# Antibody replacements at the helices and loops of a bacterial RNA-binding protein

The surface that the antibody Fv covered on its target, a bacterial RNA-binding protein, consisted mainly of two short helices and the loop joining them. Exposed leucines and a tyrosine lay among charged side chains, and the loop offered its backbone for hydrogen bonding. All structures and outcomes described here were computed, so they express predicted interface quality without support from experiment.

Target sequence: MTQDQTPARPAPADVIDLQDYLKLAGLVDTGGEAKYLIQSGEVRLNGEVETRRRKKIQRGDRVKLDGQEHVVDF

Starting antibody: VH: QVQLVQSGAEVKKPGSSVKVSCKASGYDFIYSLTNWVRQAPGQGLEYLGIIGPPANVVNYNEKFKGRVTITADKSTSTAYMELSSLRSEDTAVYYCARTPDKLSYDGRGMDVWGQGTMVTVSS VL: DVVMTQSPLSLPVTLGQPASISCRSSQSFPEEISKIILYWFQQRPGQSPRRLIYQASIRASGVPDRFSGSGSGTDFTLKISRVEAEDVGVYYCMQKFKGQRTFGQGTKLEIK

Predicted starting complex, target first:
């Protein structure tokens, strides 16, 4: 029997970093992958290419990656 | 103690739908993601999609777009995969697999797998 | 559309001898990205798949040290330094990127 407890973390806030959104949404596995995609111009936020990993994301924002757009709904 | 338990085997007719459940225990389901993978008899693994309760995002393999629906019930810690318009080539074992909380664990996807659910599609 | 190509597809091995399985991705990435999105899975006969290696070279918990992963870019290798009877099964590489997850065809390892 393996106990794989995750550490406690804060409840989702009204705003999180773009890189953390990508991780929580399952669009990336790691921060390194998030950094690569964002800084390479692969991610659009509200129709515009976004290259800042720590850009704040809120409910209702539109994040597009790999041709698929997601409406933020945390 | 981390565990994924899937619903039992199903026999279905072509054209019908099947819904497979995957109940999680021993971890906090709402901070983790659930993947779905299938394997036809004697063949390799094929990815279906993923659901992430933390961000309410579902992402599908394009091959199955329009036929696969993946959902989750946070209150029962259960993920579901429904495949519609079944054909004989959909005969496979269907697996769920966990990806743990990515804010706490990097690069550790699909670490725990369910036991599999055999779905047989026959006339 | 990423394609993951494994070779060989069938790998008969004598007990106690080494085994090597190759995995090639049709899509190239910078070296460090290529490693962090690459996984190996083992499926013993009649069992669910089990994660063997993640981030190209990191053994999952409980995986014996006779298993090792290496490689970067488009070319990755899983090695077993000395094959044991319990290693019989099918081995899959998988690349994960931008929400897509692609398995190789599998390499069936058998004792000859």
């Amino acid at each position: 029997m393996t106990q794989d407890q995750t550490p406690a973390r804060p409840a989702p806030a009204d705003v999180i970093d773009l890189q953390d959104y990508l991780k929580l949404a399952g669009l990336v596995d790691t921060g390194g992958e998030a950094k690569y995609l964002i800084q390479s111009g692969e991610v659009r936020l509200n129709g515009e290419v976004e290259t800042r990993r720590r850009k704040k994301i809120q409910r209702g924002d539109r994040v597009k990656l790999d041709g698929q757009e997601h409406v933020v709904d945390f | 103690q981390v565990q994924l338990v899937q619903s039992g085997a199903e026999v279905k007719k072509p054209g019908s739908s099947v819904k497979v459940s995957c109940k999680a225990s021993g971890y906090d389901f709402i901070y983790s993601l659930t993947n779905w993978v299938r394997q036809a008899p004697g063949q390799g693994l094929e990815y279906l999609g993923i659901i992430g309760p933390p961000a309410n995002v579902v992402n599908y393999n394009e091959k199955f777009k329009g036929r696969v629906t993946i959902t989750a019930d946070k209150s029962t810690s259960t993920a579901y995969m429904e495949l519609s318009s079944l054909r004989s080539e959909d005969t496979a074992v269907y697996y769920c697999a966990r990806t743990p909380d990515k804010l706490s664990y990097d690069g550790r996807g699909m670490d725990v797998w369910g036991q599999g659910t055999m779905v047989t599609v026959s006339s | 559309d990423v394609v993951m190509t494994q070779s060989p597809l069938s790998l008969p091995v004598t007990l106690g001898q080494p085994a090597s399985i190759s995995c090639r991705s049709s899509q190239s990435f910078p070296e460090e990205i290529s490693k962090i999105i690459l996984y190996w899975f083992q499926q013993r006969p009649g069992q669910s798949p089990r994660r063997l290696i993640y981030q190209a070279s990191i053994r999952a918990s409980g995986v014996p040290d006779r298993f090792s992963g290496s490689g970067s870019g488009t070319d990755f290798t899983l090695k077993i330094s000395r094959v044991e009877a319990e290693d019989v099964g099918v081995y899959y590489c998988m690349q994960k990127f931008k929400g897509q997850r692609t398995f190789g065809q599998g390499t069936k390892l058998e004792i000859k």

The prefixes H: and L: mark the antibody's heavy and light chains, and target residues carry no prefix. Numbering runs sequentially along each chain and follows no antibody scheme. Each mutant was compared with the parent sequence, meaning the best design up to that point.

## H:serine 104 to glycine and L:lysine 98 to methionine

This mutant came out level in the prediction, and the parent sequence was kept. In CDR-H3, H:Ser104 had rested against Pro7, whereas glycine only grazed Lys23. In CDR-L3, methionine preserved the lysine's packing against Leu37, Leu65 and Asp66 but gave up its salt bridge to Glu42, suggesting that the charge was dispensable.

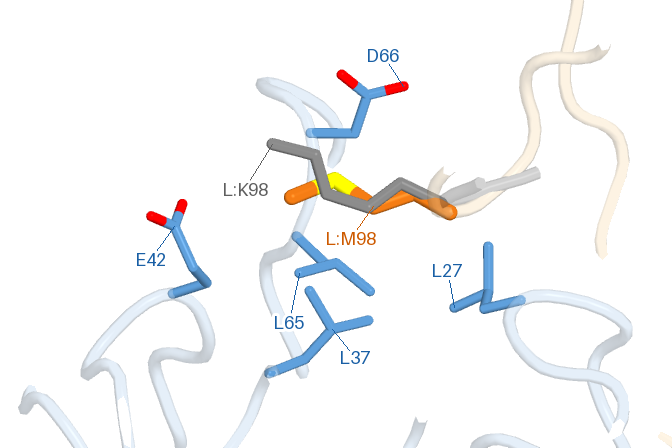
L:lysine 98 to methionine, with the old side chain gray, the new one orange, and target residues including Leu37 and Glu42 blue. Only one of the repeated predictions is pictured each time, with dashes for its possible hydrogen bonds; a bond that most other predictions lack is treated as absent in the text.

## H:proline 54 to tyrosine and L:lysine 96 to serine

The pair came out far ahead in the prediction and was carried forward. In CDR-H2, H:Pro54 had touched Leu24, and tyrosine also reached Phe74. L:Lys96 had bonded to the Leu27 backbone, lain against Val28 and Asp29, and paired with Glu33; serine instead hydrogen-bonded to Asp29. Fuller hydrophobic coverage, a compact donor beside the loop, or both may have accounted for the gain.

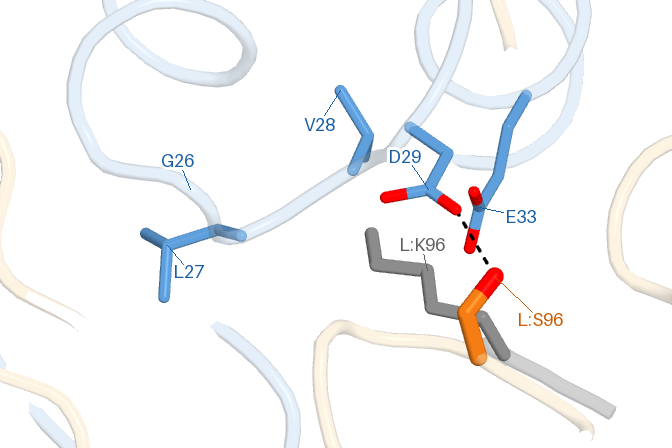
L:lysine 96 to serine, with Leu27, Asp29 and Glu33.

## H:glycine 107 to glutamine and H:aspartate 111 to arginine

The prediction barely moved, and neither replacement was retained. Glutamine lost the backbone hydrogen bond between H:Gly107 and Asp29, while H:Arg111 formed a salt bridge to Asp4 where aspartate had made no lasting contact. These CDR-H3 effects may have cancelled.

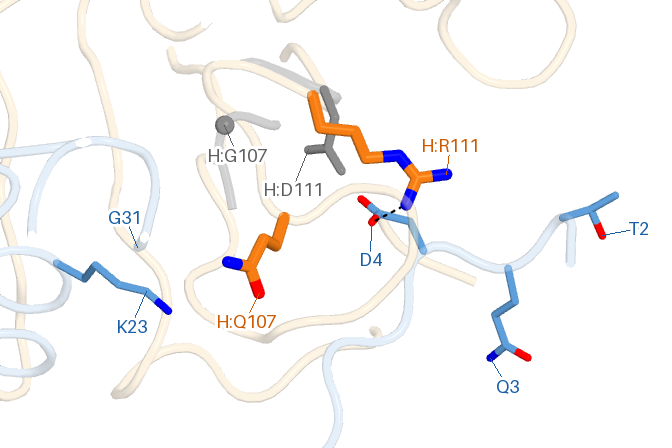
H:glycine 107 to glutamine and H:aspartate 111 to arginine, with Asp4 and Lys23, the old binder overlaid on the new pose.

## L:serine 96 to tyrosine and L:arginine 101 to lysine

These replacements tied with the parent sequence, which stayed in place. Tyrosine traded the serine's hydrogen bond to Asp29 for packing there and a bond to the Gly26 backbone. L:Lys101 did not maintain the arginine's salt bridge to Asp29. The light chain apparently had room for a large residue at position 96, at least in this combination.

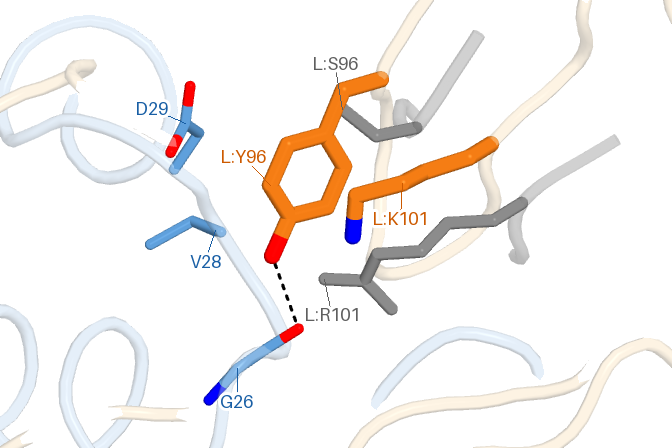
L:serine 96 to tyrosine and L:arginine 101 to lysine, with Gly26, Val28 and Asp29.

## H:alanine 55 to valine and L:glutamine 100 to arginine

In the prediction this mutant came out ahead, becoming the parent sequence. H:Val55 met Tyr21, Leu24 and Ala25 as alanine had, perhaps filling that hydrophobic patch more completely. L:Gln100 had only brushed Asp66, whereas arginine lay against it, paired with its carboxylate and hydrogen-bonded to its backbone. Either replacement could have supplied the advantage.

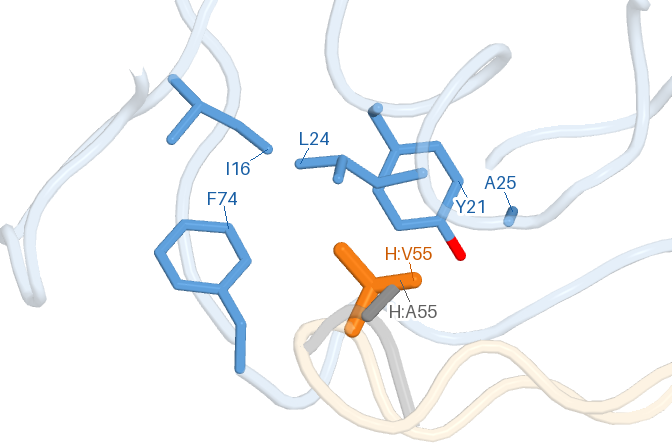
H:alanine 55 to valine, with Tyr21, Leu24 and Ala25.

## H:lysine 102 to glutamate and L:lysine 98 to valine

Neither ahead nor behind in the prediction, this mutant was set aside. H:Lys102 had paired with Asp29 and bonded to the loop backbone; glutamate paired with Lys23 instead, while H:Asp106 lost its own bridge to that lysine. L:Val98 kept the packing on Leu37 without the salt bridges to Glu42 and Asp66, again suggesting that a nonpolar side chain sufficed.

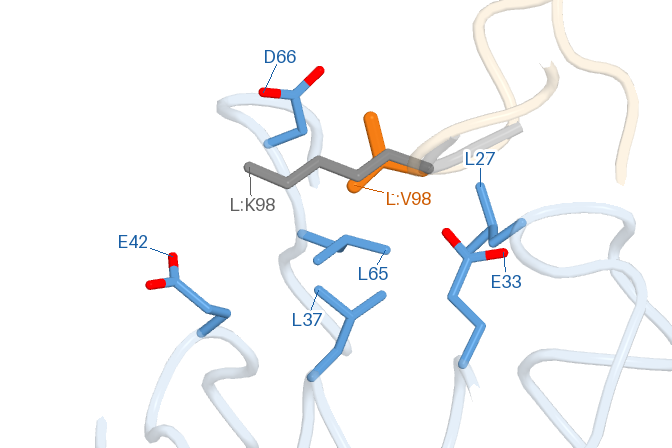
L:lysine 98 to valine, with Leu37, Glu42 and Asp66.

## H:tyrosine 54 to tryptophan and L:tyrosine 39 to arginine

The outcome was a draw, leaving the parent sequence unchanged. Tryptophan extended the tyrosine's contacts with Leu24 and Phe74 to Ala11, Pro12 and Ile16. In CDR-L1, arginine replaced a hydrogen bond to Asp29 with a salt bridge. Meanwhile H:Lys102 lost contacts with Lys23, Val28 and Asp29, possibly offsetting these additions.

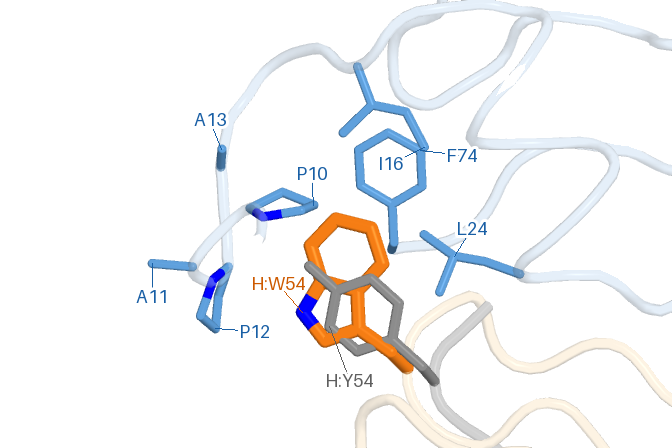
H:tyrosine 54 to tryptophan, with Pro12, Ile16, Leu24 and Phe74.

## H:arginine 98 to serine and H:lysine 102 to proline

Together these replacements came out ahead in the prediction, and both entered the parent sequence. Neither H:Arg98 nor serine held a steady contact with the target. Proline surrendered the lysine's hydrogen bonds and its salt bridge to Asp29, only skimming Lys23 and Leu24, while neighboring H:Leu103 gained packing against Lys23. The contacts did not readily explain the improvement, although proline may have stiffened CDR-H3 in a useful shape.

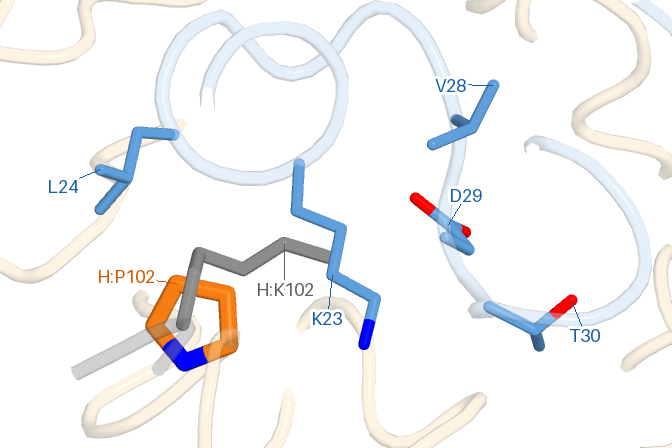
H:lysine 102 to proline, with Lys23, Leu24 and Asp29.

## H:isoleucine 50 to tyrosine and L:glycine 99 to isoleucine

This mutant came out behind in the prediction and was dropped. H:Ile50 had scarcely reached Gly26, whereas tyrosine hydrogen-bonded to the backbones of Ala25 and Gly26. L:Ile99 touched Leu27 but lost the glycine's backbone hydrogen bond to it, and adjacent L:Arg100 lost contacts with Asp66. A branched side chain may have distorted CDR-L3 where glycine allowed a close approach, although the tyrosine could also have been responsible.

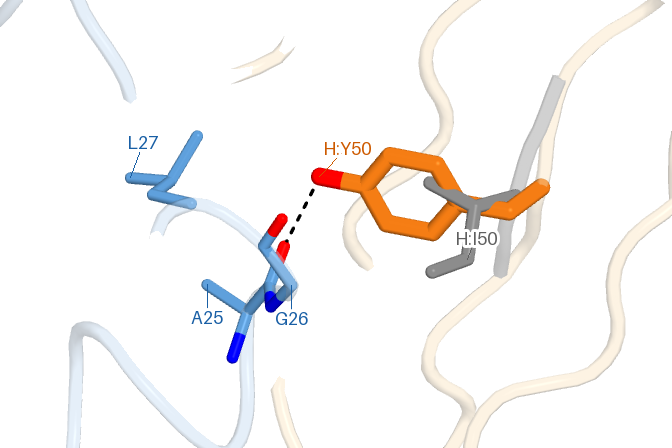
H:isoleucine 50 to tyrosine, with Ala25, Gly26 and Leu27.

## H:isoleucine 30 to threonine and L:lysine 98 to methionine

No clear difference emerged, so the parent sequence stood. In CDR-H1, threonine gave up the isoleucine's marginal contact with Arg9. L:Met98 shed the lysine's salt bridges but retained the packing on Leu37 and the backbone hydrogen bond to Glu33, in keeping with the earlier tolerance of uncharged residues there.

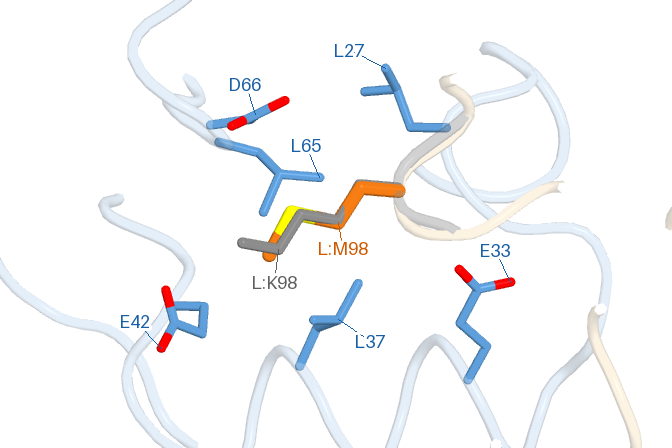
L:lysine 98 to methionine, with Glu33, Leu37 and Asp66.

## H:tyrosine 105 to valine and L:isoleucine 36 to serine

The mutant finished even with the parent sequence and was not adopted. Neither H:Tyr105 nor valine engaged the target consistently. L:Ile36 had covered Thr30, Gly32 and Glu33, while the smaller serine reached only Thr30, so this packing at the start of the second helix seemed to contribute little.

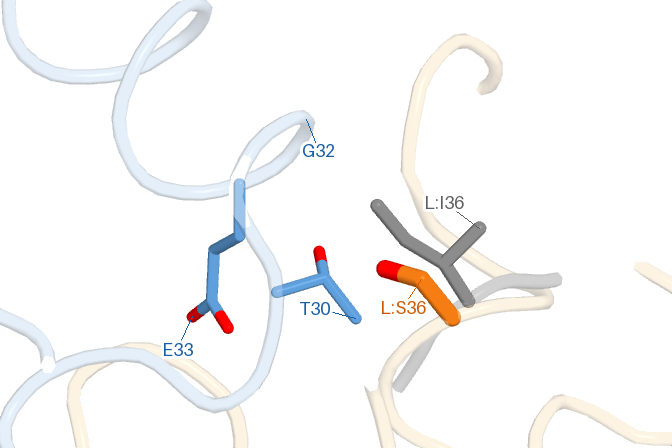
L:isoleucine 36 to serine, with Thr30, Gly32 and Glu33.

## H:isoleucine 50 to valine and H:aspartate 106 to glutamate

These replacements left the prediction essentially unchanged and were not kept. Valine exchanged a faint contact with Gly26 for one with Ala25. Glutamate reproduced the aspartate's salt bridge to Lys23, packing on Thr30 and bond to the Gly31 backbone, suggesting that either length of acid fitted.

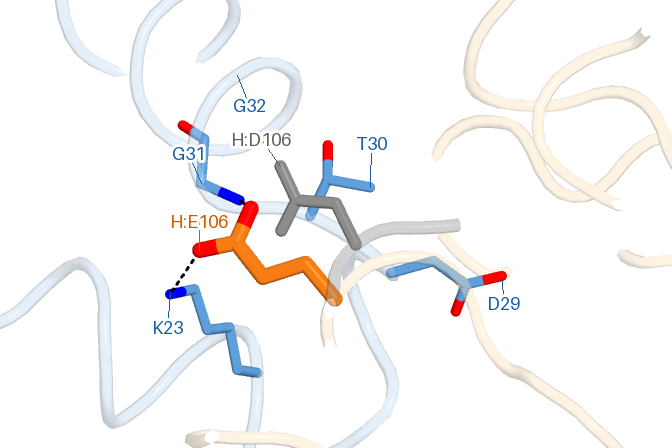
H:aspartate 106 to glutamate, with Lys23, Thr30 and Gly31.

## H:glycine 107 to histidine and L:glutamate 32 to tyrosine

The prediction placed this mutant alongside the parent sequence, which was retained. Histidine replaced the glycine's main-chain bond with its own bond to the Asp29 backbone and lay against Asp29 and Thr30. However, H:Asp106 lost its contacts with Lys23, Thr30 and Gly31, perhaps an even exchange. L:Glu32 had rested on Tyr36, whereas tyrosine met Gly32.

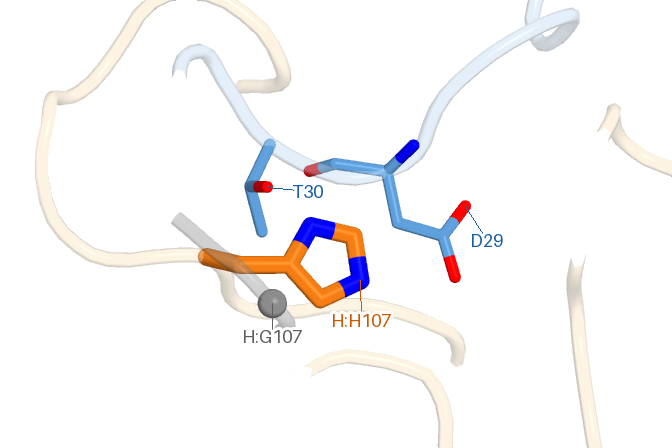
H:glycine 107 to histidine, with Asp29 and Thr30, the old binder overlaid on the new pose.

## H:valine 58 to isoleucine and H:serine 104 to isoleucine

This pair came out level and was not carried forward. Neither position made a persistent target contact before or after replacement, so the added hydrophobic bulk presumably had nothing on the target to cover.

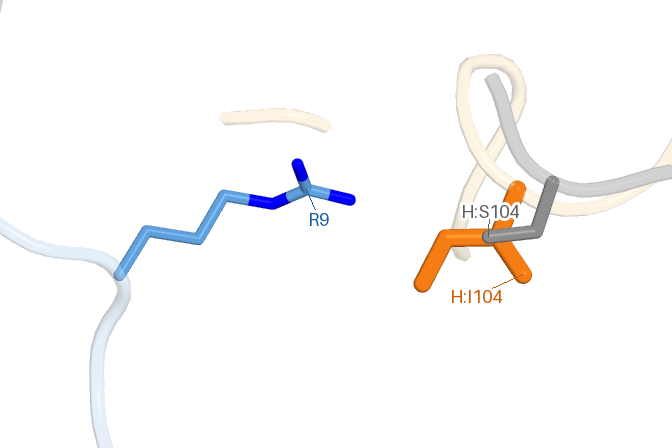
H:serine 104 to isoleucine, with Arg9.

## H:tyrosine 54 to methionine and L:isoleucine 37 to arginine

The mutant matched the parent sequence in the prediction without displacing it. Methionine kept the tyrosine's contact with Leu24 and exchanged Phe74 for Pro12, implying that an aromatic ring was not essential. L:Ile37 had only grazed Glu33, and arginine found no stable partner despite its complementary charge.

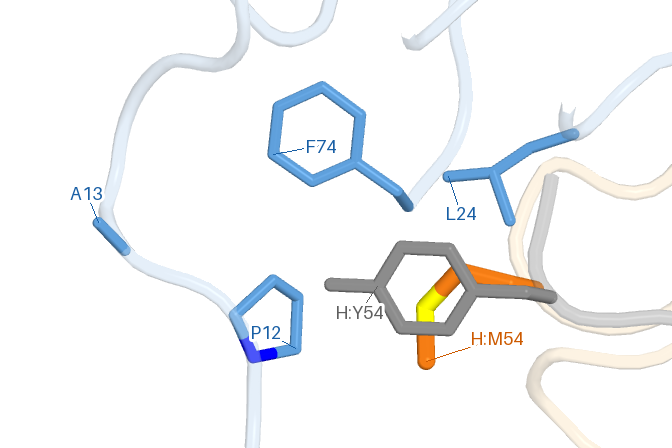
H:tyrosine 54 to methionine, with Pro12, Leu24 and Phe74.

## The retained replacements and the target's preferences

The best design came out far ahead of the start in the prediction, with a confidently modelled interface. It combined H:proline 54 to tyrosine, H:alanine 55 to valine, H:arginine 98 to serine, H:lysine 102 to proline, L:lysine 96 to serine and L:glutamine 100 to arginine. Because these arrived in pairs, their individual contributions remained unresolved.

Final antibody: VH: QVQLVQSGAEVKKPGSSVKVSCKASGYDFIYSLTNWVRQAPGQGLEYLGIIGPYVNVVNYNEKFKGRVTITADKSTSTAYMELSSLRSEDTAVYYCASTPDPLSYDGRGMDVWGQGTMVTVSS VL: DVVMTQSPLSLPVTLGQPASISCRSSQSFPEEISKIILYWFQQRPGQSPRRLIYQASIRASGVPDRFSGSGSGTDFTLKISRVEAEDVGVYYCMQSFKGRRTFGQGTKLEIK

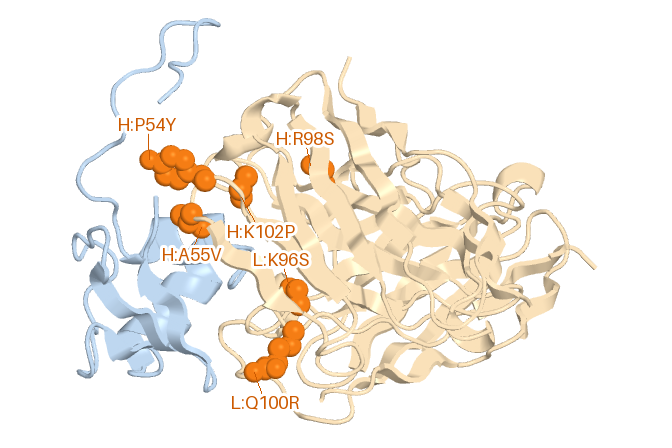
The final complex, with the target pale blue, the binder pale orange, and side chains differing from the start as orange spheres.

The predictions favored hydrophobic coverage around Tyr21, Leu24 and Ala25. This came from a large side chain at H:54 (tyrosine, with tryptophan or methionine tolerated), supported by H:Leu33, H:Val55, H:Val57 and H:Leu103, the last preceded by proline. Around the central loop they favored polar partners: L:Tyr39 and L:Ser96 donating hydrogen bonds to Asp29, an acid at H:106 facing Lys23, and L:Gly99 bonding backbone to backbone with Leu27. Farther along, CDR-L1 covered Tyr36, L:Arg100 paired with Asp66, and lysine, methionine or valine at L:98 supplied aliphatic packing against Leu37.

The combination to avoid was added bulk at H:50 and L:99, close to the backbone from Ala25 to Leu27. Extra salt bridges or packing brought no predicted benefit in mutants that also lost established contacts along the central loop, unless other changes compensated for the loss.